The site on this DUF3368 domain-containing protein from Cytophagales poses a problem of mixed chemistry. Basic side chains on one side and glutamates on the other lie among small hydrophobic patches and exposed loop backbone, so a binder has to match charge, shape and hydrogen bonding together. All structures and binding outcomes here were computed, and none was measured in an assay.

Target: MISATPDNLVISDTSCLVLLTNIDELDLLRRCYDRILITPEVATEYGIPLPEWIEIRSPSDRNMQQVLLETLDLGEATALSLAWELRHYTVIIDDLKARKAGIRMGLRVTGTIGVIVRAKQKGILTQATPILAKVQQTNFRVSDNVIAEAIREAGE

Starting design: GEEEIAREARDLLERAEEEAGREKDDGPREDAAQFISVIQEHFQEGKLRLALEVMLRMAERQAEGARRAPRPNPEAERRYREIAELTRQLLARL

The 94-residue minibinder met the site mainly through helix 2, while helix 3 lay against the target's N145, E149 and R152. Every substitution below is in the binder.

## Mutant 1: A33V+E41S

Tried A33V+E41S; binding to the target dropped sharply, per model. Both positions lie in helix 2. Valine kept alanine's contact with target L96, but serine gave up the glutamate's salt bridge to target R99 and hydrogen bond to T110, and only grazed V109. The pose shifted. Shortening residue 41 was the likelier cause, though it was not tested alone.

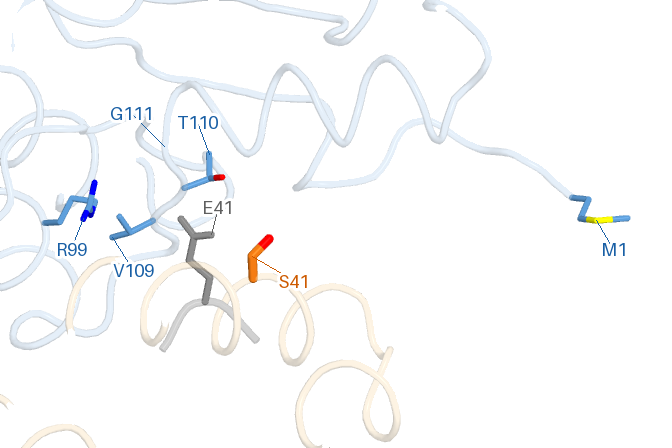
E41S near target R99, V109 and T110, with the old side chain gray, the new one orange and the target's residues blue. These views use one predicted model apiece and draw its polar contacts as dashes; the text goes by what most predictions agree on, which may be fewer bonds.

## Mutant 2: V54T+M58F

V54T+M58F likely made the binder tighter than the best design so far. In helix 3, threonine kept valine's contact with target E149 and added a hydrogen bond, as suits a hydroxyl beside a carboxylate. Residue 58 had no lasting target contact before or after. Binder V38 gained contact with target V146, while binder D31 lost its hydrogen bond to target S143. The substitutions could not be credited separately, and both were carried forward.

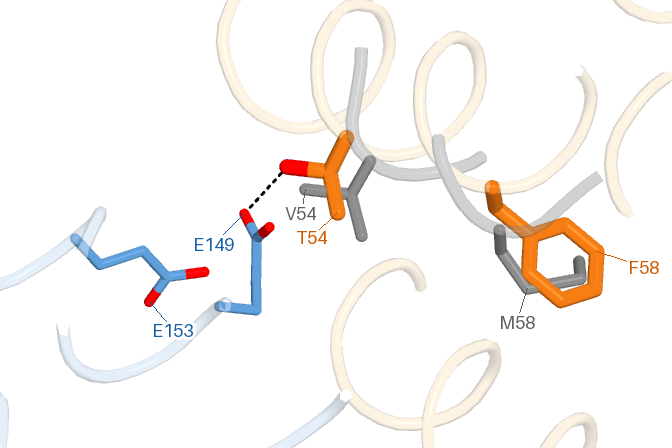
V54T+M58F with target E149 and E153.

## Mutant 3: Q44V

Once Q44V was made, the modelled interaction was badly undermined. The helix 2 glutamine had hydrogen-bonded to the backbone of target L107 and V109, whereas valine only rested against R108. A short, branched side chain probably could not replace glutamine's reach along this loop.

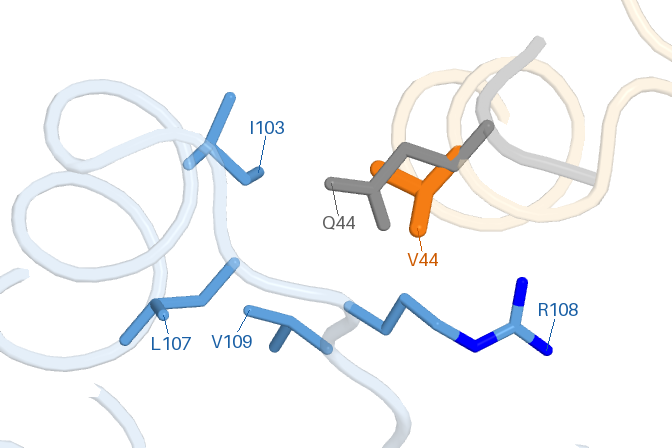
Q44V with target I103, L107, R108 and V109.

## Mutant 4: F35K+R61K

With F35K+R61K introduced, predicted affinity fell steeply. F35 in helix 2 had covered target N145, V146 and E149, and R61 in helix 3 had touched N145. The mutant could not be placed reliably on the target, so neither lysine's contacts nor its share of the loss could be judged.

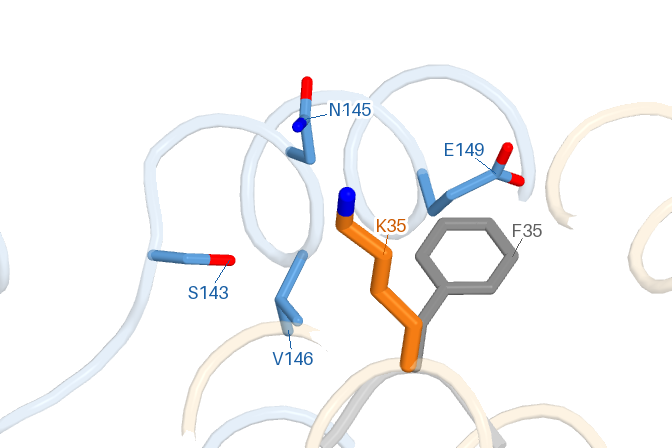
F35K with target S143, N145, V146 and E149.

## Mutant 5: E17M+E41F

Entry for E17M+E41F: relative to the best design so far, computed binding deteriorated greatly. No dependable binding arrangement emerged. E17 in helix 1 had only brushed target K100, while E41 had engaged R99 and T110. Phenylalanine can supply neither a salt bridge nor a side-chain hydrogen bond, which again cast suspicion on position 41.

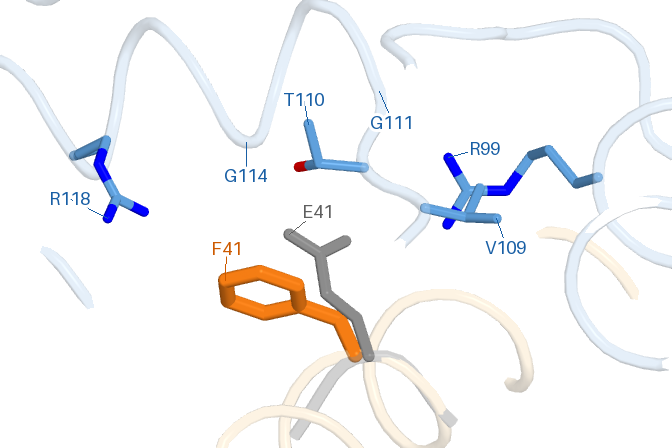
E41F, laid onto the earlier design's pose, near target R99, V109 and T110.

## Mutant 6: F35E

On this prediction, F35E would make binding stronger. The ring had lain across target N145, V146 and E149; glutamate stayed against N145 and hydrogen-bonded to it and to S143. Binder R61 gained a salt bridge to target E149, although binder T54 lost its hydrogen bond there. This polar edge apparently suited an acceptor better than a hydrophobic cover. F35E was kept.

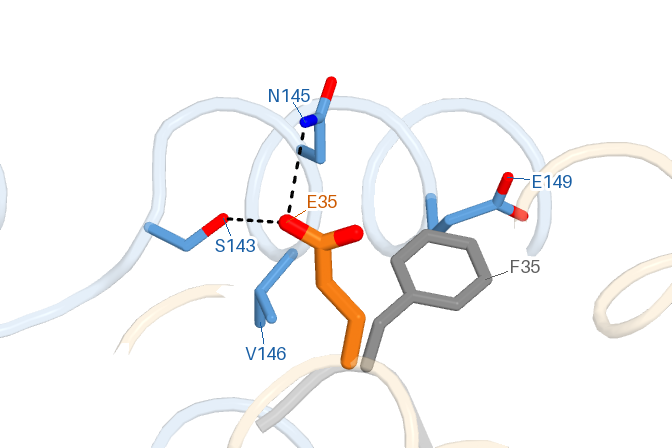
F35E with target S143, N145, V146 and E149.

## Mutant 7: D31L+S37D

Tried D31L+S37D; binding dropped heavily, per model. In helix 2, leucine retained the aspartate's contact with target S143. Residue 37 exchanged a hydrogen bond to target R99 for a salt bridge and also pressed against L96. The contacts did not explain the loss, though a charge beside leucine may have been costly to desolvate.

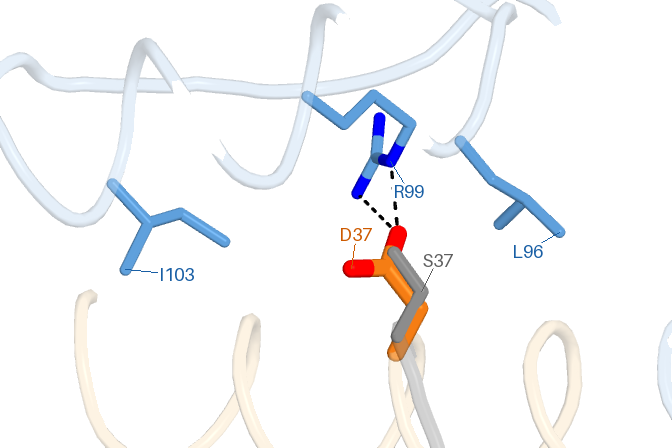
S37D with target L96, R99 and I103.

## Mutant 8: Q34D+E35Y

Q34D+E35Y likely made the binder far looser. Q34 had nestled against target L96 and V142 and hydrogen-bonded to the backbone of R141 and S143. Aspartate kept L96 and paired with R141's charge, but lost the rest. Tyrosine traded hydrogen bonds with target S143 and N145 for bonding to E149. The salt bridges from binder E17 to target K100 and from binder R61 to target E149 also disappeared. The new pairings seemed poor compensation.

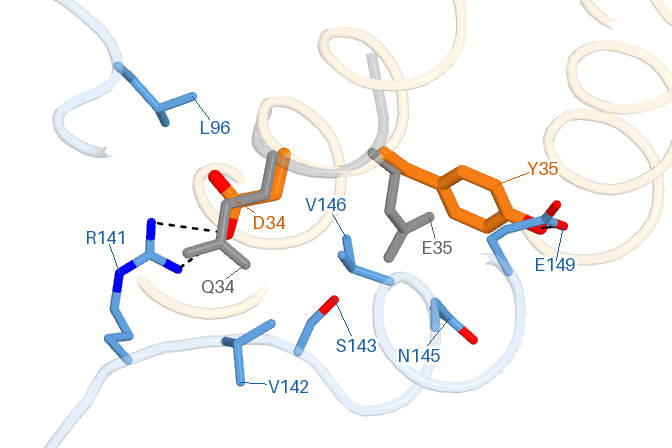
Q34D+E35Y with target L96, R141, V142, S143, N145 and E149.

## Mutant 9: A9M+E45N

Once A9M+E45N was made, the modelled interaction was strengthened. Position 9 in helix 1 had no steady contact with the target either way. E45 in helix 2 had sat near target E153, a like charge; asparagine removed that pairing and hydrogen-bonded to the backbone of V109. Binder Q44 moved its backbone bond from target V109 to I103 and settled against that residue. Relief of repulsion was plausible, but not isolated. Both substitutions were carried forward.

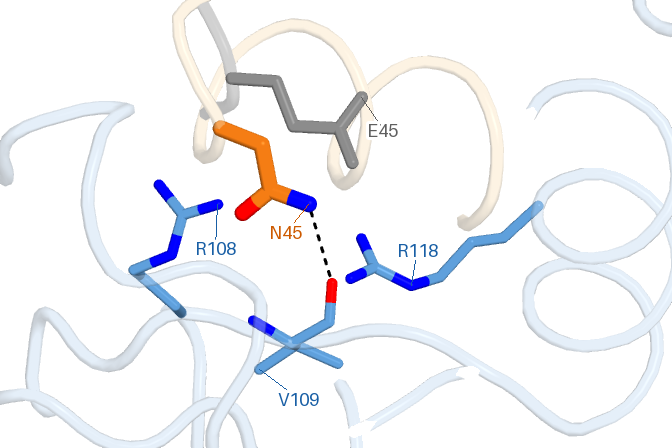
E45N with target R108, V109 and R118.

## Mutant 10: Q34T

With Q34T introduced, predicted affinity fell. Threonine only skimmed target L96 and V146, losing glutamine's contact with V142 and its backbone hydrogen bonds to R141 and S143. Binder E35 also lost its bond to target S143. Like aspartate, threonine was probably too short to span the hydrophobic patch and reach the loop.

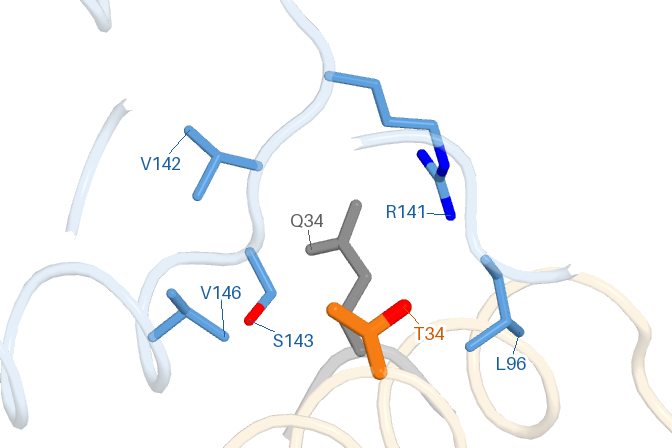
Q34T with target L96, R141, V142, S143 and V146.

## Mutant 11: D31F+R61L

Entry for D31F+R61L: computed binding deteriorated severely. D31 had formed a salt bridge with target R141, and R61 with target E149. Hydrophobic side chains could preserve neither, a possible reason why the mutant found no trustworthy position on the target.

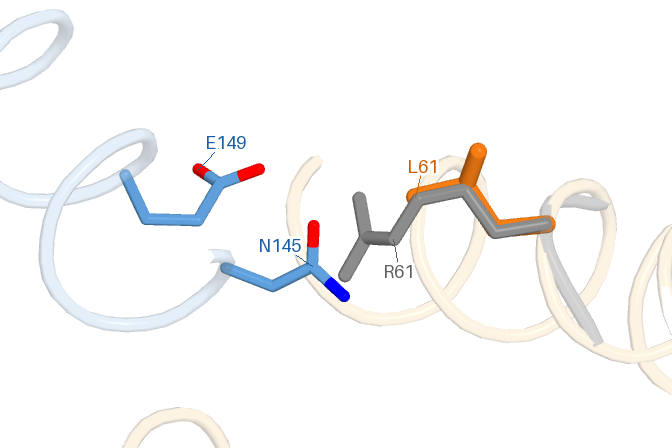
R61L, laid onto the earlier design's pose, with target N145 and E149.

## Mutant 12: Q44R

On this prediction, Q44R would make binding much weaker. Glutamine had lain against target I103 and bonded to the backbone of I103 and L107. Arginine reached the V109 backbone instead, bringing its positive charge close to target R108. The pose shifted, and binder Q34, E35 and S37 each lost contacts, suggesting that repulsion had disturbed the helix's seating.

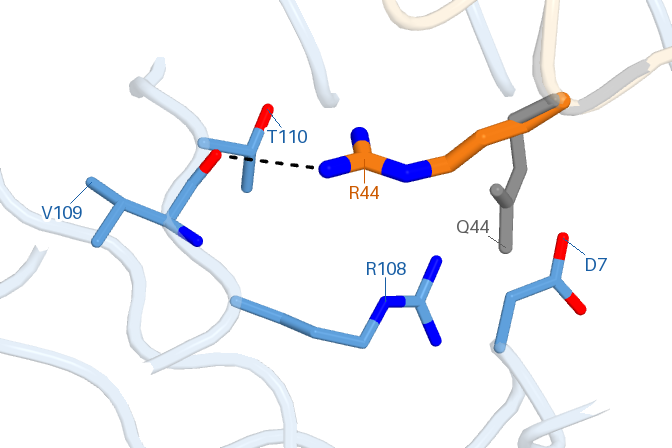
Q44R, with the old binder laid onto the new pose, near target R108, V109 and T110.

## Mutant 13: Q44F

Tried Q44F; binding held about steady, per model. Phenylalanine gave up the backbone hydrogen bonds but kept contact with target I103, and binder N45 gained contact with target R108. Those bonds were therefore replaceable. Given valine and arginine, the position seemed to need a neutral side chain with enough reach. Q44 was retained.

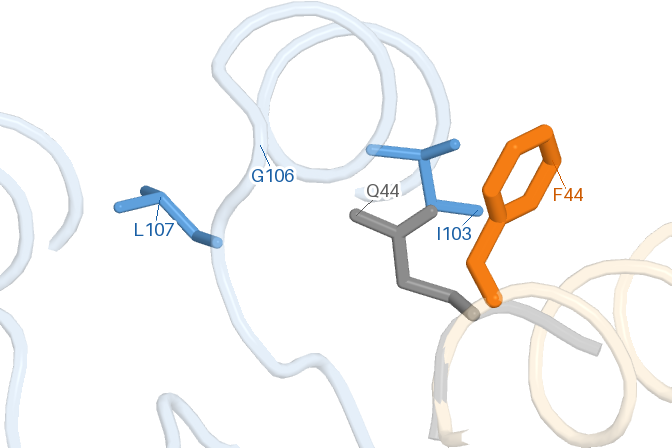
Q44F with target I103, G106 and L107.

## Mutant 14: E41D+R61K

E41D+R61K likely made the binder much looser, although both charges were conserved. Aspartate still paired with target R99 but lost V109 and T110. Lysine still touched target N145 but lost the salt bridge to E149. Binder S37 also lost its hydrogen bonds to target R99. Side-chain length and shape appeared to matter at one or both positions.

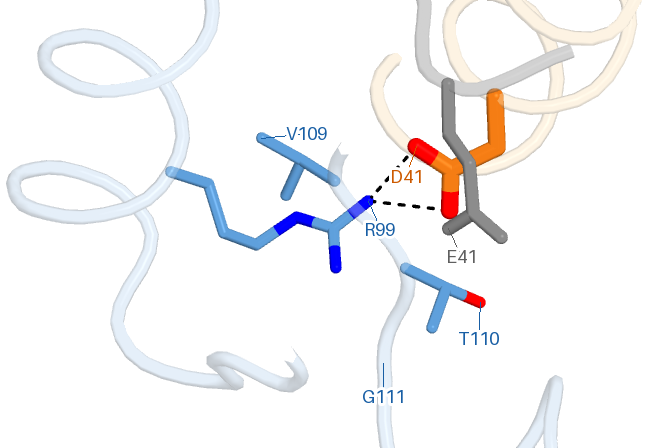
E41D with target R99, V109, T110 and G111.

## Mutant 15: E30Y

Once E30Y was made, the modelled interaction was essentially preserved. This helix 2 position exchanged a salt bridge with target R141 for ring contacts with R141 and L96, apparently an even trade. E30 was retained.

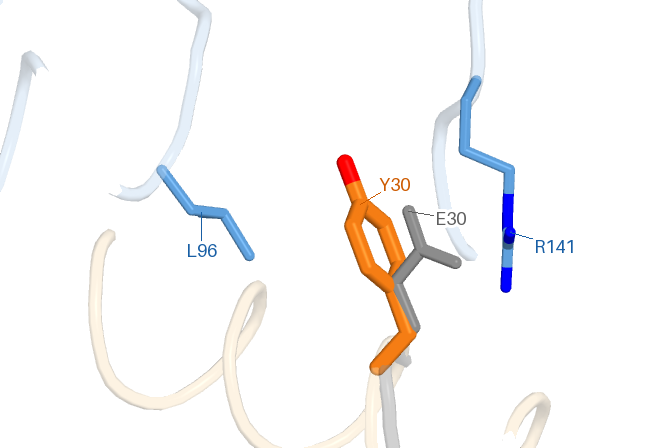
E30Y with target L96 and R141.

## Mutant 16: H42K+N45V

With H42K+N45V introduced, predicted affinity stayed about level. In helix 2, lysine turned histidine's hydrogen bond to target E153 into a salt bridge, while valine lost asparagine's bond to the V109 backbone. The effects may have cancelled, or both may have been small. Neither substitution was kept.

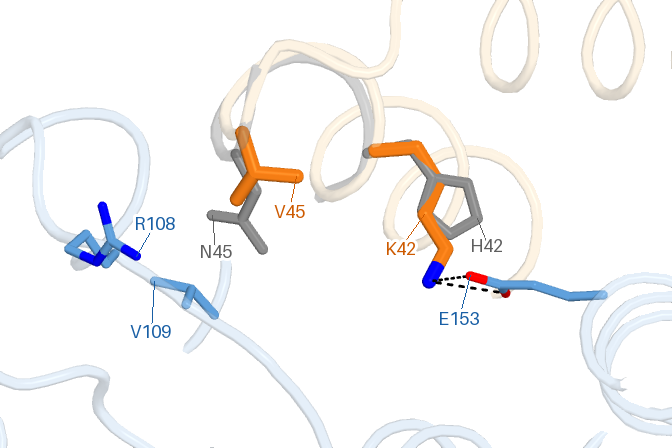
H42K+N45V with target R108, V109 and E153.

## The final design

Mutant 9 was the overall best, carrying A9M+F35E+E45N+V54T+M58F. It was predicted to bind far better than the start, with a confidently modelled interface.

Final design: GEEEIAREMRDLLERAEEEAGREKDDGPREDAAQEISVIQEHFQNGKLRLALETMLRFAERQAEGARRAPRPNPEAERRYREIAELTRQLLARL

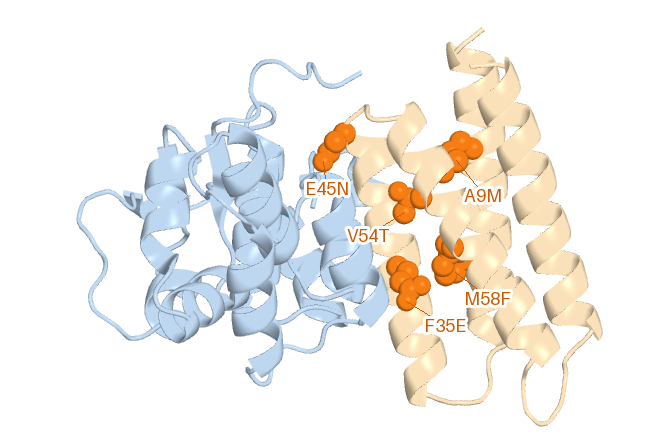
The whole final complex, with the target pale blue, the binder pale orange and side chains that differ from the start as orange spheres.

## What the target wants

The predictions favored long polar side chains along binder helix 2. Q34 spanned target L96 and V142 to reach the loop backbone, E35 bonded to target S143 and N145, and E41 joined target R99 to T110. Position 44 suited glutamine or phenylalanine against target I103. From helix 3, binder R57 and R61 paired with target E149, with T54 alongside. Every mutant that altered E41 or R61 fared much worse, although each carried another substitution.

The modelled interface was more tolerant elsewhere, accepting glutamate or tyrosine at binder position 30, and lysine at 42 together with valine at 45. A neutral residue at 45 avoided facing target E153 with a like charge.

The predictions argued against shortening binder residue 34 or 41, placing valine or arginine at 44, and replacing the charged pair at 31 and 61 with hydrophobic residues. A new salt bridge was no assurance of better predicted binding, particularly where it displaced close packing and hydrogen bonds to the target's backbone.